# Tuning a nanobody against a Microcella TraR/DksA regulator

The starting design is a 118-residue nanobody that sits against helices of its target, a TraR/DksA family transcriptional regulator from Microcella. All structures and binding effects here are model predictions and should not be taken as experimental results.

Target sequence: MSNERDEHGAADALARRRAEAAARVEQMRHELRAVQSARSTNSDDDEHDPEGATMSQAWSQVSGVLDSAVRELDELDTALERVATGDYGICRRCGRAIDPARLDARPGAALCIDCARLAG

Starting nanobody: QVQLQESGGGLVQAGGSLRLSCAASGYTFSNSIMGWYRQAPGKEREFVAAINSLGDTLYADSVKGRFTISRDNAKNTVYLQMNSLKPEDTAVYYCAAQDFRRGGIMYWGQGTQVTVSS

Co-folded model of the target and the binder:
């Protein structure tokens, strides 16, 4: 019931979350390319560049979402590696256990909340 | 405090090249979108180029193929290589940074003048 089942369950949950994050990364890359393509097509039709500002804002927003998804994917990859080595749920900076509630909300967390605040 | 400092502007003849640099202090750019905008006298500021944290780039159609944006996160610096310059490229060029972890706030440099003579 205890550690081996918890490790198996954590690895399955992390793998499922990773698949979702990877799909978001691919979706956002497609959207980024689409925004870039639409900008090239539309810029010839407008002497004043309001679509330029709009397209750069849209591109920036998609880029921000993509960046967050890539970071989540990297965190999940690291978490899966730590499950395999037995270090999952241990703060990488201070060595104390990460609060289970924090891991429930953010399974890929590598730092406890206190150490995460120090990093930010 | 966050500060962006542009350099590399100047006077150049049409067809020439310039390389702009923008260095940051008080802020780490590895998680930011970096960009260049420009403003000619009597005109609104317009987008030139951007590069995200992953290295994807976006260019205004007017500069595609002539300008290249790049970044060096270790030096906290973004660059704009400007080739085949035209008199129409004459403007004050501004470095900009946007960090969505901070609510998408835009930070702006002071600007550097680029003048392209015919």
């Amino acid at each position: 019931m205890s550690n081996e089942r918890d490790e198996h369950g954590a690895a399955d949950a992390l793998a499922r979350r990773r698949a979702e994050a990877a799909a978001r990364v691919e979706q956002m890359r497609h959207e980024l390319r689409a925004v870039q393509s639409a900008r090239s097509t539309n810029s010839d039709d407008d002497e004043h560049d309001p679509e330029g500002a709009t397209m750069s804002q849209a591109w920036s927003q998609v880029s921000g979402v993509l960046d967050s998804a890539v970071r989540e994917l990297d965190e999940l990859d690291t978490a899966l590696e730590r499950v395999a080595t037995g270090d999952y749920g241990i703060c990488r900076r201070c060595g104390r256990a990460i609060d289970p509630a924090r891991l429930d909300a953010r399974p890929g967390a590598a730092l406890c909340i206190d150490c995460a605040r120090l990093a930010g | 405090q966050v500060q962006l400092q542009e350099s590399g502007g100047g006077l150049v003849q049409a067809g020439g090249s310039l390389r702009l640099s923008c260095a940051a202090s008080g802020y780490t750019f590895s998680n930011s979108i970096m960009g260049w905008y420009r403003q000619a006298p009597g005109k609104e500021r317009e987008f030139v180029a951007a590069i995200n944290s992953l290295g994807d780039t976006l260019y205004a159609d007017s500069v595609k193929g002539r300008f290249t944006i790049s970044r060096d996160n270790a030096k906290n610096t973004v660059y704009l290589q400007m080739n085949s310059l035209k008199p129409e490229d004459t403007a004050v060029y501004y470095c900009a940074a946007q960090d969505f972890r901070r609510g998408g706030i835009m930070y702006w440099g002071q600007g550097t003048q680029v003048t392209v003579s015919s």

Numbering runs sequentially along each chain, with no antibody scheme. CDR2 supplies most contacts: the nanobody's A50, N52 and L58 gather around target W59, while L54 rests on target L66 and V70. CDR1, CDR3 and the framework fill in the edges. Each trial makes substitutions in the nanobody, starting from the running best, and they are kept only if predicted binding improves.

## Trial 1: S53R+F100N

In CDR2, S53 hydrogen-bonds to target D67. In CDR3, F100 lies against target S60, Q61 and G64. Does this pair enhance binding?

Prediction: Yes, binding is enhanced, making this the running best.

R53 forms a salt bridge with target D67 and leans on target R71 despite their like charges. N100 only grazes the helix, and the nanobody's I33 and N52 stop packing on target S63. The salt bridge probably outweighs those losses, though neither substitution is tested alone.

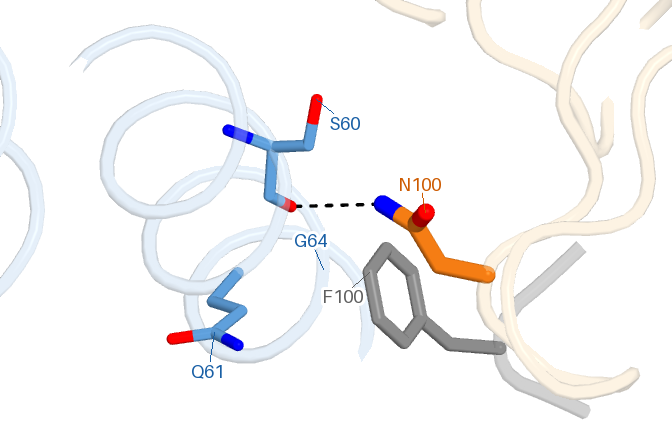
F100N beside target S60, Q61 and G64, with the old side chain gray, the new one orange and target residues blue. Each close-up shows one of several predicted models, with close polar atoms joined by dashes; the discussion ignores those that don't recur across predictions.

## Trial 2: R53I+L58F

R53 holds the salt bridge to target D67, and L58 rests on target R39 and W59. Which way does binding move?

Prediction: Sharply downward.

The variant has no reliable placement on the target. Isoleucine cannot pair with aspartate, and phenylalanine may crowd the leucine's site, so either could be responsible.

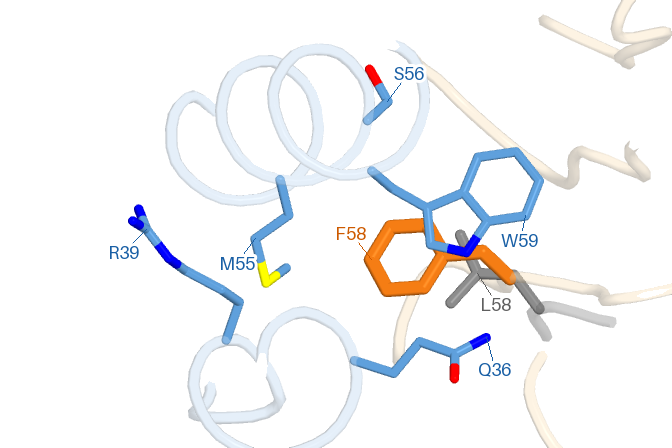
L58F with target Q36, R39, S56 and W59.

## Trial 3: G55R+N100L

G55, in CDR2, makes no lasting target contact, and N100 just brushes target S60 and G64. What is the consequence for binding?

Prediction: Binding is essentially unaltered, so neither substitution is kept.

R55 finds no steady partner. L100 settles against target G64, apparently too small a gain to matter.

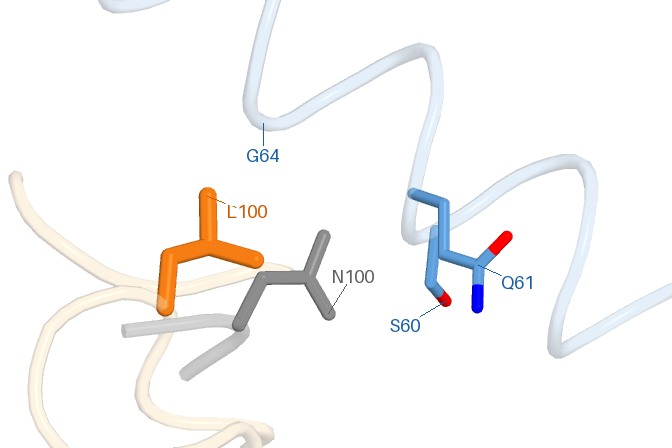
N100L near target S60, Q61 and G64.

## Trial 4: I33V+D99P+N100Y

In CDR1, I33 sits on target W59 and S60. In CDR3, D99 has no steady partner and N100 only skims the helix. True or false: these substitutions boost affinity?

Prediction: True, affinity goes up, and all three join the running best.

Y100 spreads across target S63, G64 and D67, and V33 adds target M55 to the old contacts. The nanobody's S30 gains a backbone hydrogen bond to target R71, and N52 packs on target S63 again. Glycine leaves a flat patch on a helix, which plausibly suits the tyrosine ring. P99 makes no steady contact but may stiffen the loop. The credit cannot be divided.

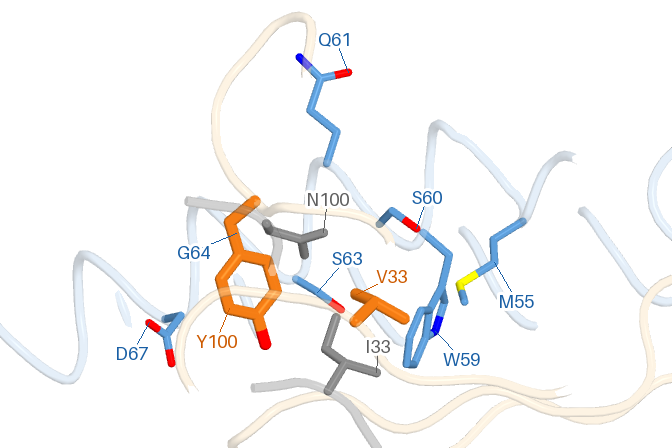
I33V and N100Y along target M55, W59, S60, S63, G64 and D67.

## Trial 5: N52V+D56Q+Y100T

N52 packs against target W59 and S63, hydrogen-bonding to the serine. D56, also in CDR2, now pairs with target R29 and touches target L32 and W59. Y100 covers target S63, G64 and D67. Is it true that these substitutions impair recognition?

Prediction: True, recognition is severely impaired.

No dependable binding geometry emerges. A side-chain hydrogen bond, a charge pair and an aromatic ring vanish together, and any of them might matter.

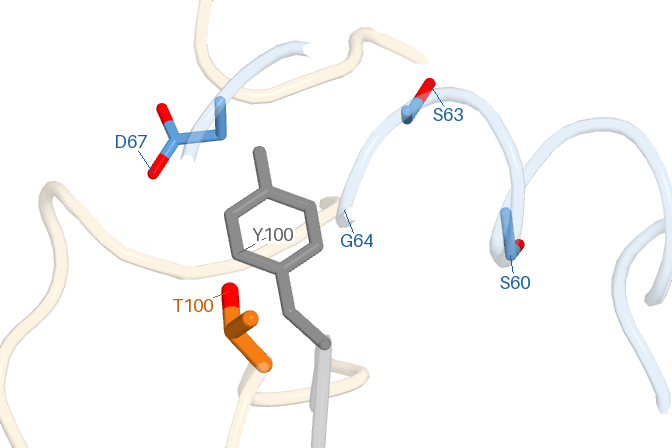
Y100T laid onto the earlier design's pose, with target S60, S63, G64 and D67.

## Trial 6: R53V+L58R+Y100H

R53 engages target D67 and R71, L58 nestles among target Q36, R39 and W59, and Y100 lies over target G64 and its neighbours. Is binding enhanced?

Prediction: No, it is greatly diminished.

The nanobody's position becomes uncertain. Valine gives up the salt bridge, arginine may be repelled by target R39, and histidine offers a smaller ring.

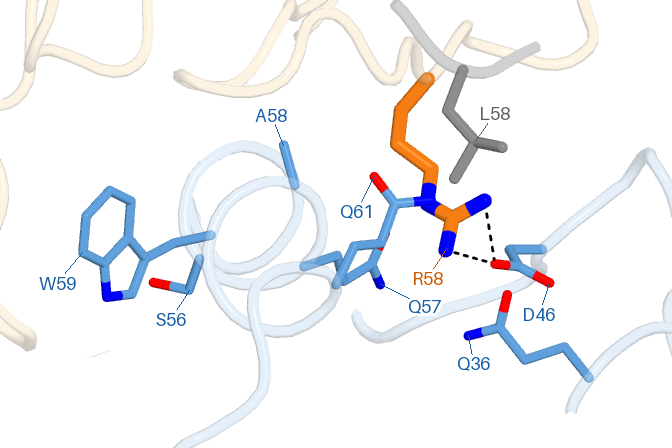
L58R with target Q36, D46, S56 and W59.

## Trial 7: S30A+L58W

In CDR1, S30 bonds through its backbone to target R71. L58 packs against target Q36, R39 and W59. In which direction does binding change?

Prediction: Downward, by a wide margin.

The model cannot place this variant with confidence. Alanine retains the backbone that made the hydrogen bond, so the much bulkier tryptophan is the likelier cause.

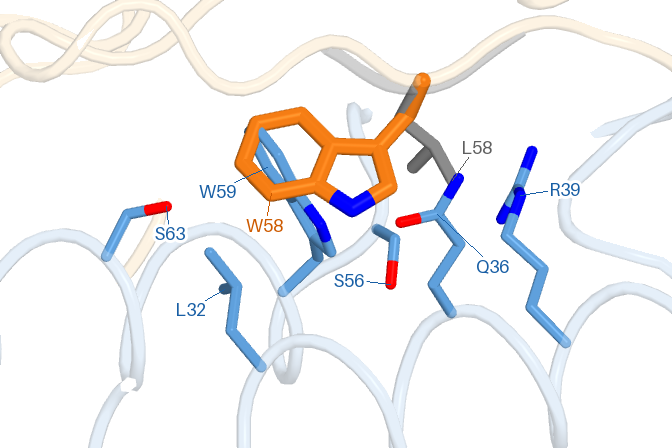
L58W overlaid on the earlier design's pose, among target Q36, R39, S56 and W59.

## Trial 8: R53W+D56I

R53 and D56 form salt bridges with target D67 and R29, respectively. How does binding fare with hydrophobic side chains in their places?

Prediction: Binding is drastically reduced.

No convincing complex forms. Extra nonpolar surface seems a poor replacement for complementary charges.

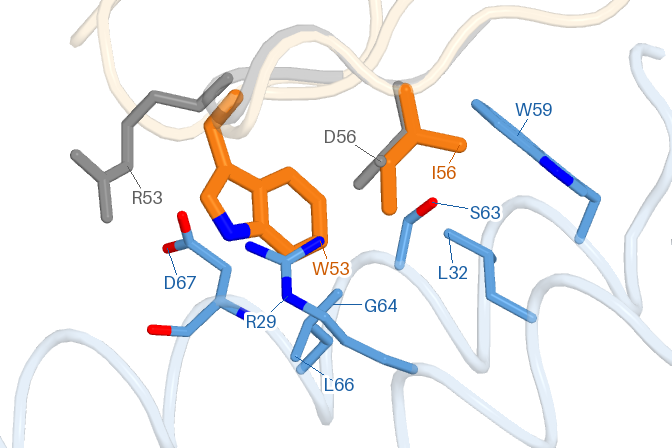
R53W and D56I on the earlier design's pose, with target R29, L32, W59 and D67.

## Trial 9: L58N+Y100F

L58 touches target Q36, R39 and W59, while Y100 touches target S63, G64 and D67. True or false: this pair raises affinity?

Prediction: False; affinity goes down.

N58 keeps only target W59. F100 leaves the tyrosine's patch for target R71, and N52 loses its packing on target S63. Asparagine probably fills its site less well than leucine, and the tyrosine hydroxyl may help position the ring.

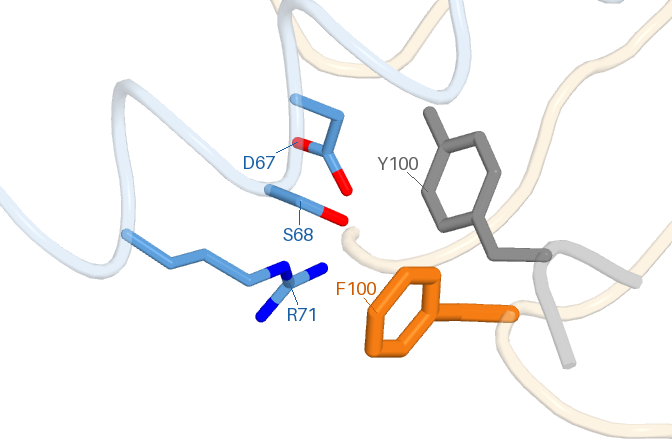
Y100F with the old binder laid onto the new pose, beside target D67, S68 and R71.

## Trial 10: A50W+R53Y

A50, in CDR2, lightly touches target M55 and W59, and R53 pairs with target D67. Would these two aromatics impair recognition?

Prediction: Yes, recognition suffers badly.

The variant lacks a trustworthy pose. Tyrosine cannot supply the positive charge, and tryptophan may not fit so close to target W59.

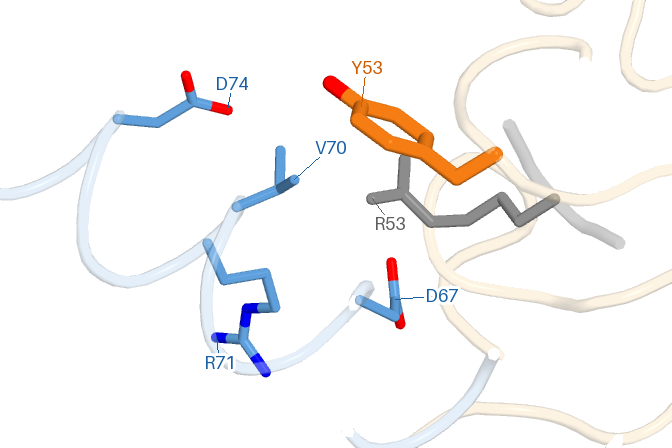
R53Y near target D67, V70, R71 and D74.

## Trial 11: A50I+T57Y+Y100F

A50 grazes target M55 and W59, its CDR2 neighbour T57 grazes target Q36 and W59, and Y100 covers target S63, G64 and D67. Does this combination enhance binding?

Prediction: No, binding is diminished.

The nanobody shifts. I50 packs on target W59, Y57 makes a backbone hydrogen bond to target Q36, and the nanobody's N31 and F47 engage target R71 and S56, respectively. However, F100 has no steady contact and N52 no longer packs on target S63. Those losses seem to outweigh the gains.

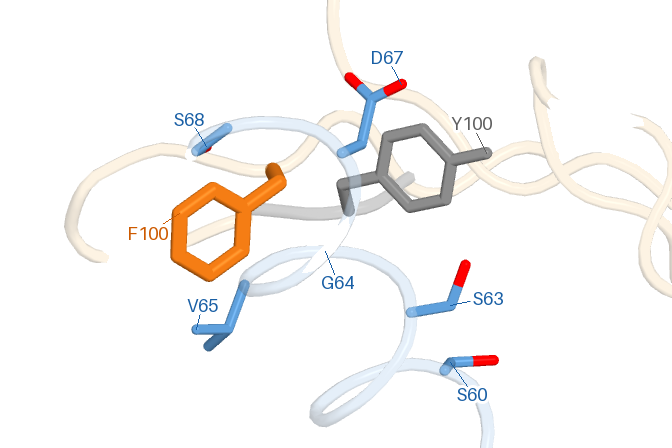
Y100F beside target S60, S63, G64 and D67.

## Trial 12: N31H+D56S

In CDR1, N31 makes only glancing contact with target R71. D56 pairs with target R29 and packs on target L32 and W59. Does binding move up or down?

Prediction: Steeply down.

No reliable arrangement is found. Since N31 contributes little contact, suspicion falls on the lost aspartate, although histidine could add trouble of its own.

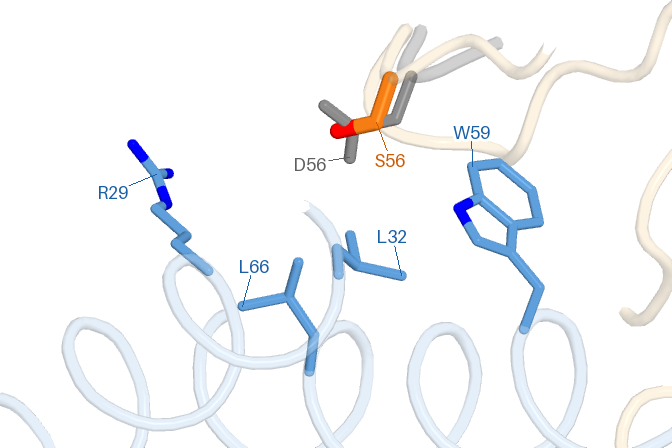
D56S with target R29, L32, W59 and L66.

## Trial 13: R53K+L58I

R53 contacts target D67 and R71, and L58 contacts target Q36, R39 and W59. What do two conservative substitutions mean for binding?

Prediction: Reduced binding.

K53 loses the salt bridge but remains near the like charge of target R71. I58 loses target R39, and S30 its bond to target R71. New backbone hydrogen bonds from the nanobody's Q98 and P99 to target S60 do not compensate. Arginine's reach and flat guanidinium group may matter as well as its charge.

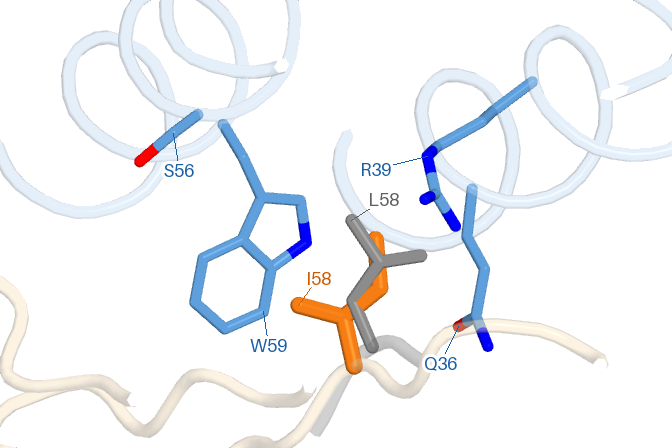
L58I among target Q36, R39, S56 and W59.

## Trial 14: D56Q+Y100F

D56 holds target R29 in a salt bridge, and Y100 rests on target S63, G64 and D67. True or false: affinity increases?

Prediction: False; affinity falls a long way.

The binding mode is unresolved. Y100F was part of milder setbacks in trials 9 and 11, which points toward the missing charge at nanobody position 56.

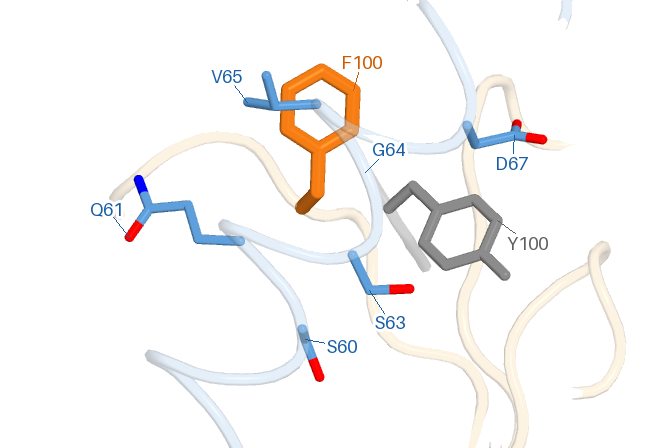
Y100F with target S60, Q61, S63, G64 and D67.

## Trial 15: S30F+Y59P

S30 makes a backbone hydrogen bond to target R71. The nanobody's Y59, in CDR2, has no steady target contact. Is it true that this pair impairs recognition?

Prediction: Not true; recognition improves, and both substitutions enter the running best.

F30 preserves the backbone bond, P59 gains one to target R39, and framework F47 packs on target S56. Proline cannot donate a backbone hydrogen bond, so it presumably accepts through its carbonyl and may help hold it in place. The contacts show no role for the F30 ring.

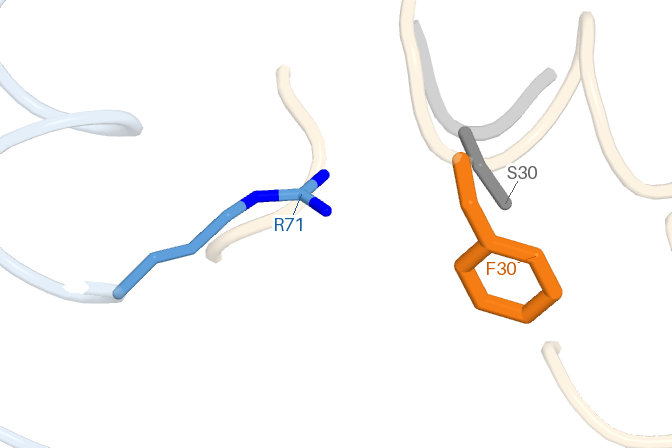
S30F next to target R71.

## Trial 16: F30Y+I51Y+L58I

F30 bonds to target R71 through its backbone, I51 in CDR2 brushes target W59, and L58 now rests on target Q36, S56 and W59. Is binding enhanced?

Prediction: No, it is heavily diminished.

The model settles on no clear pose. L58I accompanied a smaller loss in trial 13, so the tyrosines may add damage, perhaps by distorting CDR2 at position 51.

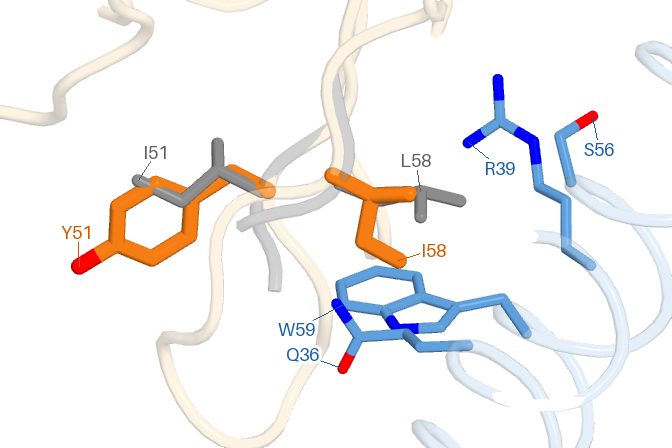
L58I and I51Y superimposed on the earlier design's pose, with target Q36, R39, S56 and W59.

## Trial 17: D56G+L58N+M106Y

D56 pairs with target R29, and both it and L58 pack on target W59. M106, in CDR3, has no steady target contact. Which direction does binding take?

Prediction: Strongly downward.

Placement is again unreliable. Losing the salt bridge while thinning the packing around target W59 is the likely reason.

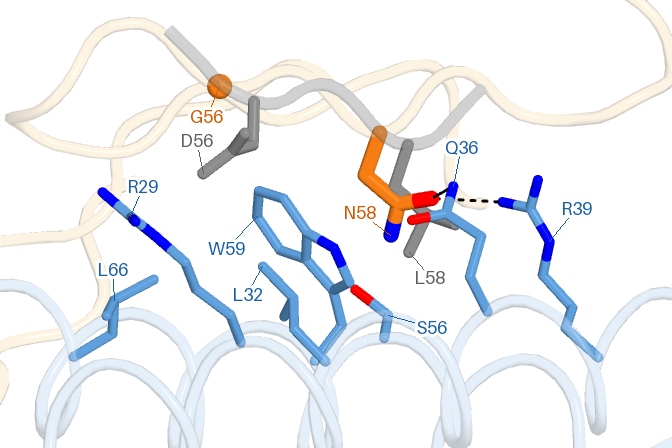
L58N and D56G with target R29, L32, Q36, R39 and W59.

## Trial 18: D56L+L58M+Q98R

D56 contacts target R29, L32 and W59, L58 contacts target Q36, S56 and W59, and Q98 in CDR3 skims target S60. What happens to binding?

Prediction: Binding is greatly reduced.

No credible pose results. Leucine might suit target L32 but leaves target R29 without its partner, as in every variant that replaces D56. The other substitutions cannot be judged separately.

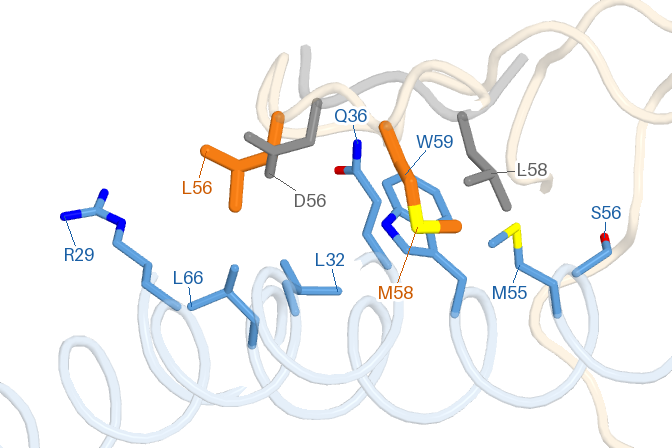
L58M and D56L with target R29, L32, Q36, S56 and W59.

## What this target wants

The overall best comes from trial 15 and carries S30F+I33V+S53R+Y59P+D99P+F100Y relative to the start. Its predicted binding is far better, with moderate confidence in the modelled interface.

Final nanobody: QVQLQESGGGLVQAGGSLRLSCAASGYTFFNSVMGWYRQAPGKEREFVAAINRLGDTLPADSVKGRFTISRDNAKNTVYLQMNSLKPEDTAVYYCAAQPYRRGGIMYWGQGTQVTVSS

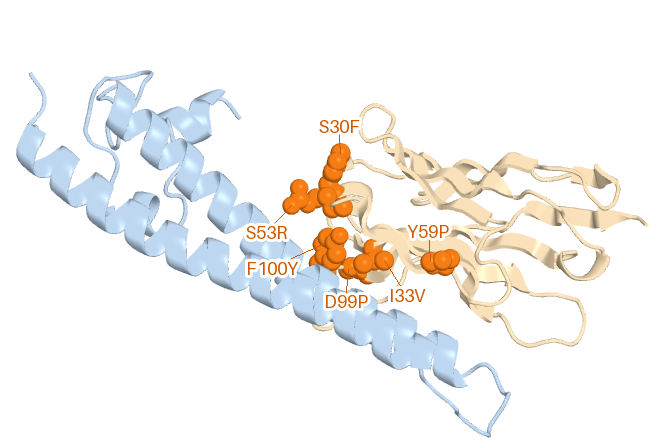
The whole final complex, with the target pale blue, the nanobody pale orange and side chains that differ from the start as orange spheres.

The predictions favor a CDR2 with two complementary charges: arginine at 53 for target D67 and aspartate at 56 for target R29. They also favor leucine at 58, which joins V33, A50 and N52 around target W59, and tyrosine at 100 across target S63, G64 and D67. N52 hydrogen-bonds to target S63, and L54, never varied, covers target L66 and V70. At the edges, nanobody positions 30, 57 and 59 make backbone hydrogen bonds to target R71, Q36 and R39, respectively.

Because substitutions always came in groups, single-position advice remains an inference. The predictions argue against neutralising either charge, trading R53 for lysine, reshaping L58, dropping the Y100 hydroxyl or adding bulk at nanobody positions 50 and 51.